Q: What is the most distinctive residue at this site on acyl carrier protein?

A: A serine at the start of a helix, which in this protein family carries the phosphopantetheine arm that holds acyl chains. The designs discussed here have never been made or assayed, so every structure and every effect on binding is a prediction.

Q: The target sequence is: MSDDEILERIKKVITNQLGIEPDDIKLESTFFEDLDADSLDIVELILTFEEAFKIDISDEAAAEMTSVQDVFNFVKKIIEEKG

The starting design, a 94-residue minibinder, is: SPFDDAVELAEALLRAGVFGADPNEPKEEGAEELRRVAREFLARYRDRPDSPEVRDMVETVEIVLEALDRGDVERLREQTRRVLEVGRRLRAQQ

How do the two meet?

A: That serine, Ser39, begins a hydrophobic strip on the target that continues through Leu40, Val43, Ile46 and Leu47. Around it lie the acidic Asp38, Asp41, Glu44, Glu50, Glu51, Asp56 and Asp59. The binder lays its first helix and the following loop along the strip, while arginines on its fourth helix reach toward the acids. Every change is made in the binder.

Q: Is E11Q harmful or helpful?

A: Helpful, the prediction suggests, and it is carried forward. In the first helix, glutamate and glutamine alike only graze the target's Val43, so contacts don't explain the gain. Removing a negative charge near an acidic surface may contribute.

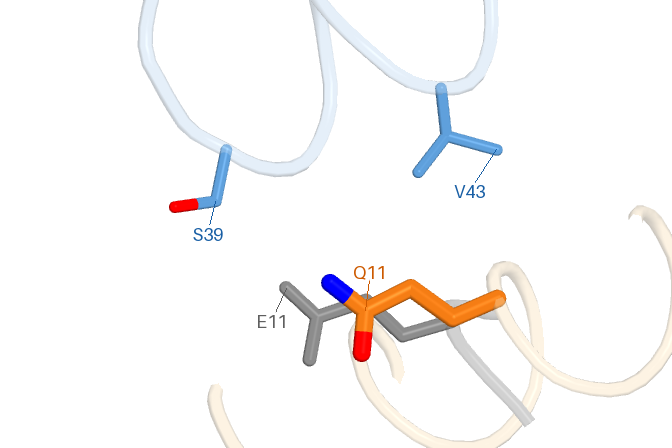
E11Q beside Ser39 and Val43, with the old side chain in gray, the new one in orange and target residues in blue. In every panel, a dashed line is a polar contact in that particular model; some don't hold up in repeat predictions, and the text doesn't count them.

Q: Do A10L and L14R together bring a gain in affinity?

A: Yes, predicted affinity improves, and both stay. Leu10 meets the target's Val43 as alanine did. One turn along the helix, Arg14 keeps leucine's contacts with Ile46 and Leu47, and adds salt bridges to Glu50 and Asp59 and a hydrogen bond to the Ile57 backbone. Arginine's greasy stem and charged tip seem suited to this border, though credit belongs to the pair. The binder's Lys27 also gains a salt bridge to Asp56, while Arg81 loses one to Glu51.

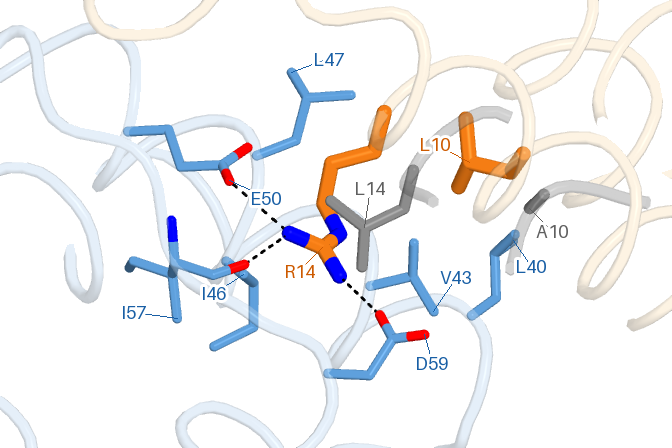
A10L and L14R with the target's Val43, Ile46, Leu47, Glu50, Ile57 and Asp59.

Q: Evaluate A21W: better binder, worse binder, or equivalent?

A: A worse binder in the model, so it is dropped. Ala21, in the loop, rests against the target's Ile55 and hydrogen-bonds through its backbone to Asp56. Tryptophan keeps no lasting contact, probably because its bulk prevents that close approach.

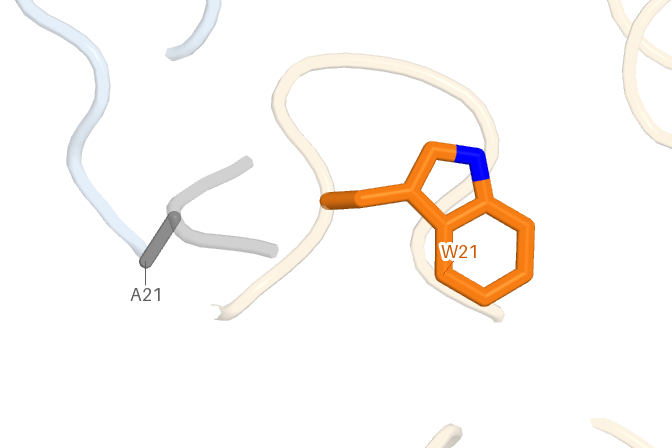
A21W, with the old binder laid onto the new pose and no target residue near enough to draw.

Q: Would the mutant with Q11Y and L84K bind less well than the best design so far?

A: Yes, much less well by prediction, and neither is kept. Position 11 still touches the target's Val43, and position 84, in the fourth helix, still touches Glu44. Lysine forms no salt bridge there, but the contacts leave the size of the drop unexplained.

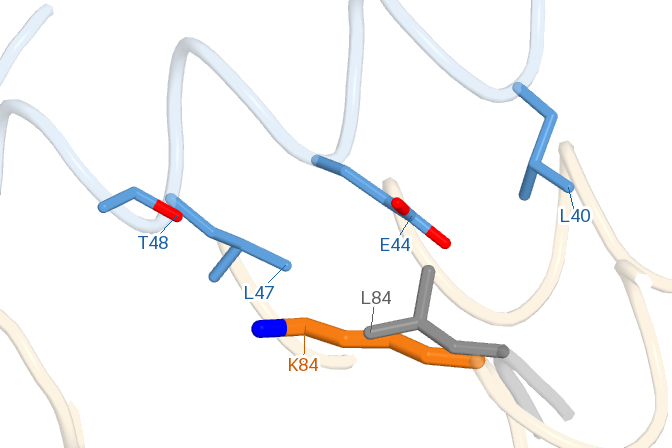
L84K with the target's Leu40, Glu44, Leu47 and Thr48.

Q: Good or bad for binding: R15K with Q79A?

A: Good, as computed, and this mutant becomes the best design so far. Lys15, in the first helix, preserves arginine's salt bridge to the target's Asp59. Position 79, in the fourth, has no stable target contact either way. Gln11 trades its contact with Val43 for a hydrogen bond to Asp59, which may help, although the binder's Asp22 now sits near the like-charged Asp56. Neither change can be singled out.

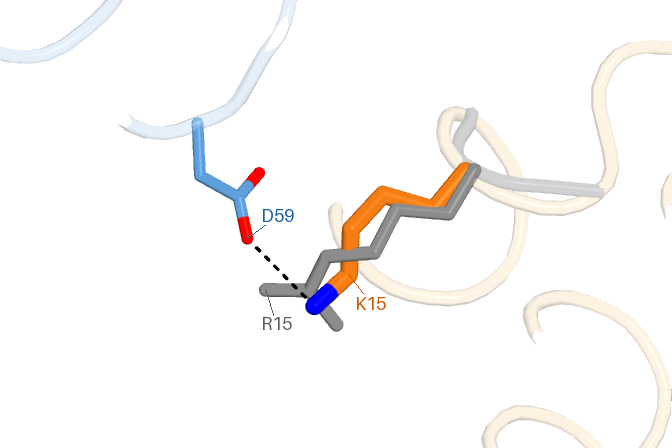
R15K with the target's Asp59.

Q: If K15E and G87M were the only differences from the best design so far, would binding remain the same?

A: No, it is expected to fall steeply, and both are discarded. Glu15 hydrogen-bonds to the backbone of the target's Asp59, but replaces a salt bridge with like charges. Met87, in the fourth helix, presses on Leu40, which glycine only skimmed. Val7 loses Ser39 and Leu40, and Gln11 loses its hydrogen bond. Repulsion, crowding or both could be responsible.

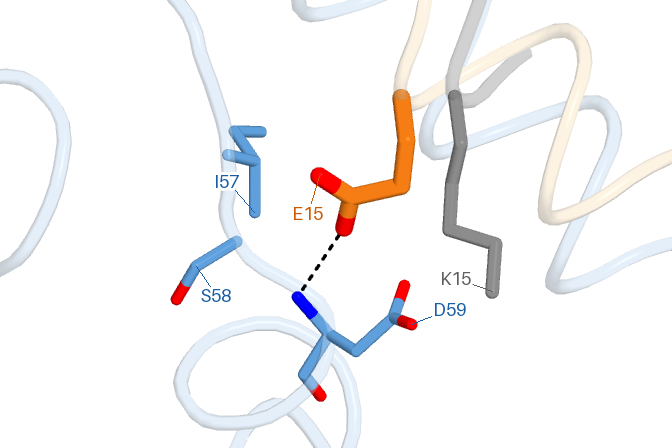
K15E with the target's Ile57, Ser58 and Asp59.

Q: Is V7A harmful or helpful?

A: Very harmful, apparently, so the modelled design keeps valine. Val7, early in the first helix, fits against the target's Ser39 and Leu40. Alanine only brushes those two and Val43, suggesting that the missing methyl groups leave a gap.

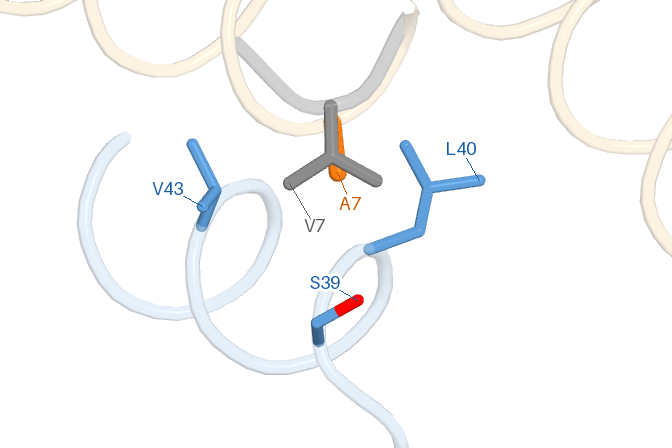
V7A with the target's Ser39, Leu40 and Val43.

Q: Is V7I plus L84F a gain-of-affinity combination?

A: No, it greatly reduces predicted affinity and is set aside. Ile7 keeps the target's Leu40 but loses Ser39. Phe84 spreads beyond leucine's contact with Glu44 to Leu40, Val43 and Leu47. Meanwhile, Leu10 leaves Val43 and Gln11 lets go of Asp59. The added bulk may displace the first helix, so touching more residues need not mean a better fit.

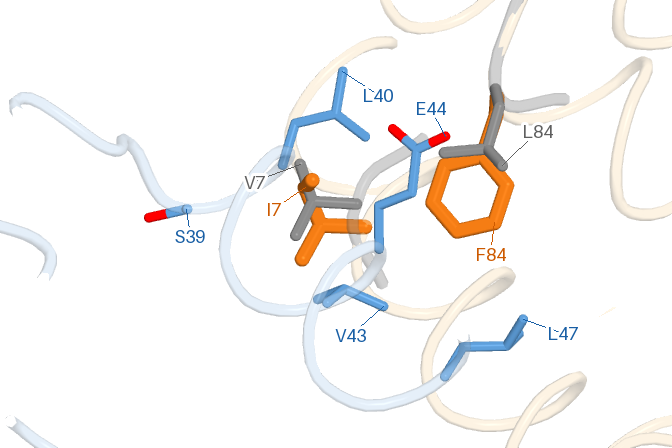
V7I and L84F with the target's Ser39, Leu40, Val43, Glu44 and Leu47.

Q: Evaluate G20L: better, worse, or equivalent?

A: Far worse in the prediction, so glycine stays. Gly20, in the loop, lies lightly against the target's Glu50, Lys54, Ile55 and Asp56. Leucine makes firmer contact with Glu50, Ile55 and Asp56, but neighbouring Ala21 loses both of its contacts, and Gln11 its bond to Asp59. The loop probably needs glycine's smallness or flexibility.

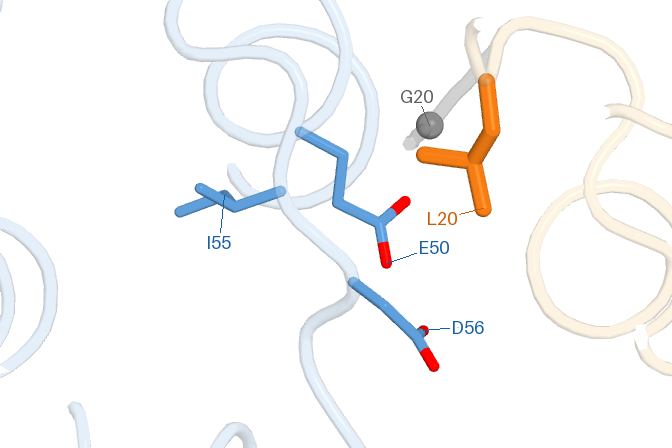
G20L with the target's Glu50, Ile55 and Asp56.

Q: Would the V7A and Q11K mutant bind less well than the best design so far?

A: Yes, it is computed to bind far less well, and it goes no further. Ala7 again loosens the fit at the target's Ser39 and Leu40. Lys11 gives up glutamine's hydrogen bond to Asp59 and just grazes Val43. Since V7A alone is very costly, this says little about lysine.

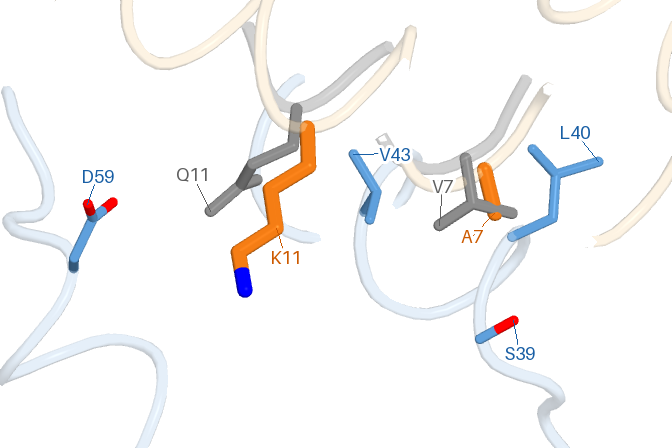
V7A and Q11K with the target's Ser39, Leu40, Val43 and Asp59.

Q: Good or bad for binding: G87F?

A: Very bad, by prediction, and it is not retained. Where glycine skims the target's Leu40, phenylalanine leans on Glu44. The binder's Arg81 regains Glu51 and Leu84 reaches Leu47, but in the first helix Val7 loses Ser39, Gln11 loses Asp59 and Arg14 has less contact with Glu50. As with the methionine mutant, bulk here seems to unseat that helix.

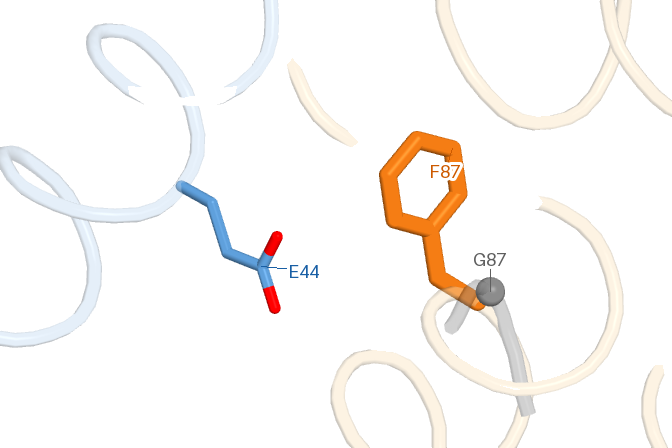
G87F with the target's Glu44, the old binder laid onto the new pose.

Q: If L10R and F19G were the only differences, would binding remain the same?

A: No, predicted binding drops sharply, and both are rejected. Leu10 covers the target's Val43, and Phe19, in the loop, covers Leu47 and Glu51. The mutant cannot be placed reliably on the target, so its contacts are unknown. Losing two hydrophobic side chains over the strip is a plausible cause.

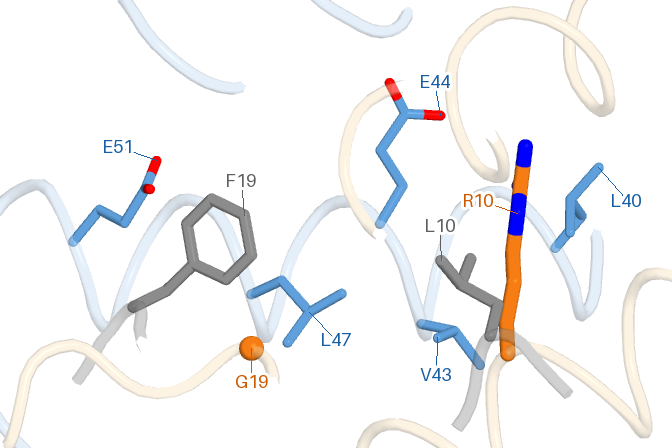
L10R and F19G with the target's Leu40, Val43, Glu44, Leu47 and Glu51.

Q: Are K15F and R88F together harmful or helpful?

A: Strongly harmful in the model, so neither survives. Phe15 hardly reaches the target's Asp59. Phe88, in the fourth helix, lies against Leu40 and Glu44 but cannot form arginine's salt bridge to Glu44. Two charge pairs disappear, and the return of Arg81's bridge to Glu51 apparently fails to compensate.

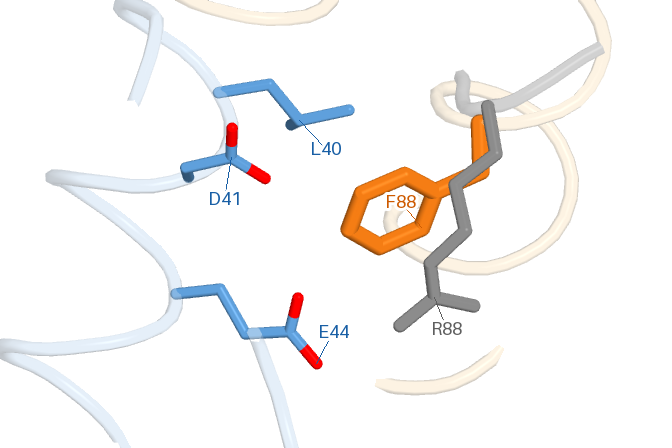
R88F with the target's Leu40, Asp41 and Glu44.

Q: Does Q11E give a gain in affinity?

A: No, predicted affinity is about unchanged, and glutamine remains. Glu11 loses the hydrogen bond to the target's Asp59 and sits near its like charge, but settles against Val43, while the binder's Lys27 makes closer contact with Asp56. These effects may cancel. Glutamine's earlier advantage seems to depend on the surrounding residues.

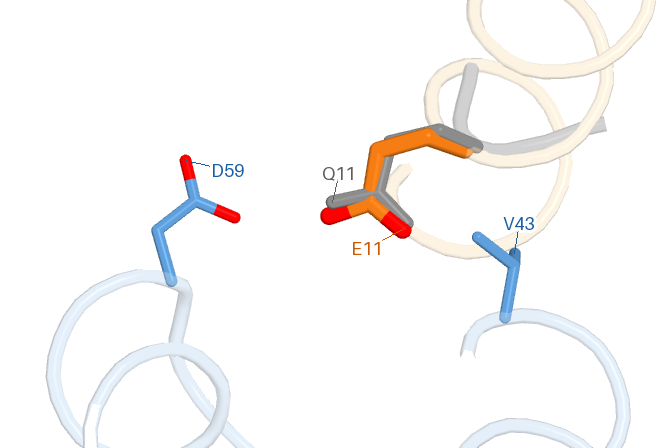
Q11E with the target's Val43 and Asp59.

Q: Evaluate K15Y with L84D: better, worse, or equivalent?

A: A much worse binder, as computed, and it is abandoned. No trustworthy binding position emerges. Tyrosine cannot replace lysine's salt bridge to the target's Asp59, and aspartate puts a negative charge where leucine meets Glu44. Either could contribute.

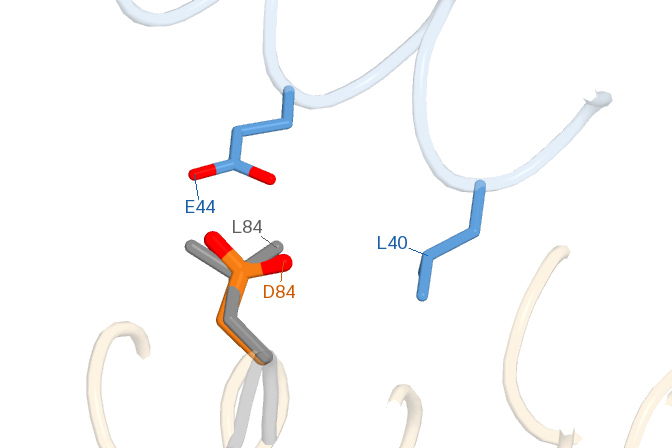
L84D with the target's Leu40 and Glu44, the mutant laid onto the earlier design's pose.

Q: Would the Q11Y mutant bind less well than the best design so far?

A: Yes, less well by prediction, so it is not adopted. Tyr11 rests on the target's Val43 and loses the hydrogen bond to Asp59. Glutamate loses that bond with little cost, so the ring's bulk is the likelier problem. The steeper fall with Q11Y and L84K hints that Lys84 adds harm, although that mutant has a different parent.

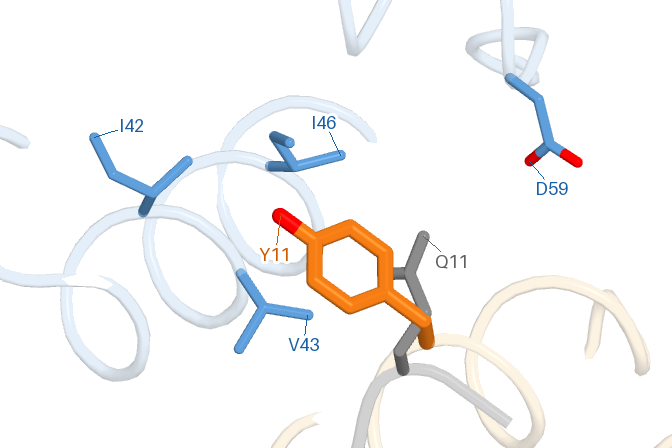
Q11Y with the target's Ile42, Val43, Ile46 and Asp59.

Q: Which design is best overall?

A: The one carrying A10L, E11Q, L14R, R15K and Q79A. It is predicted to bind far better than the start, with a confidently modelled interface.

Its sequence is: SPFDDAVELLQALRKAGVFGADPNEPKEEGAEELRRVAREFLARYRDRPDSPEVRDMVETVEIVLEALDRGDVERLREATRRVLEVGRRLRAQQ

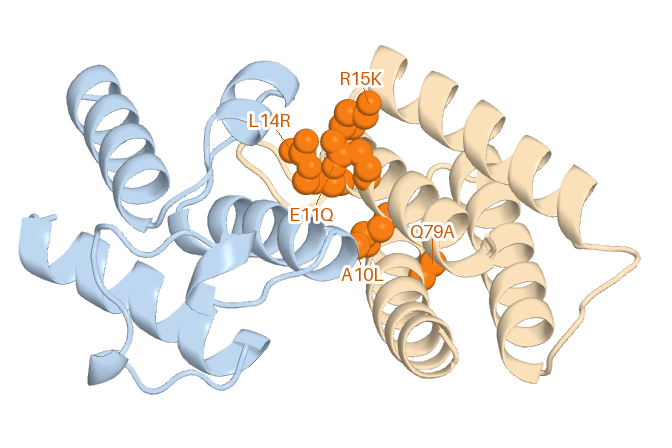
The final complex, with the target in pale blue, the binder in pale orange and the side chains that differ from the start as orange spheres.

Q: What does this target want from a binder?

A: The predictions favor a snug hydrophobic cover for its strip. The binder's Phe3 and Val7 meet Leu40, Val7 also fits Ser39, Leu10 covers Val43, and Phe19 covers Leu47. Leu84 lies alongside, against Glu44.

They also favor positive side chains around the acidic rim: Arg14 for Glu50 and Asp59, Lys15 for Asp59, Lys27 for Asp56, Arg88 for Glu44, and Arg91 for Asp38 and Asp41. Position 11 accepts glutamine or glutamate. Support for positions 10, 14, 15, 19, 84 and 88 comes from paired changes, while that for 3, 27 and 91 rests on contacts alone.

The predictions argue against shrinking Val7, placing tyrosine at 11 and, less certainly, giving up the positive charges at 15 and 88. They favor keeping Gly20, Ala21 and Gly87 small, because bulky replacements there cost contacts the binder already has.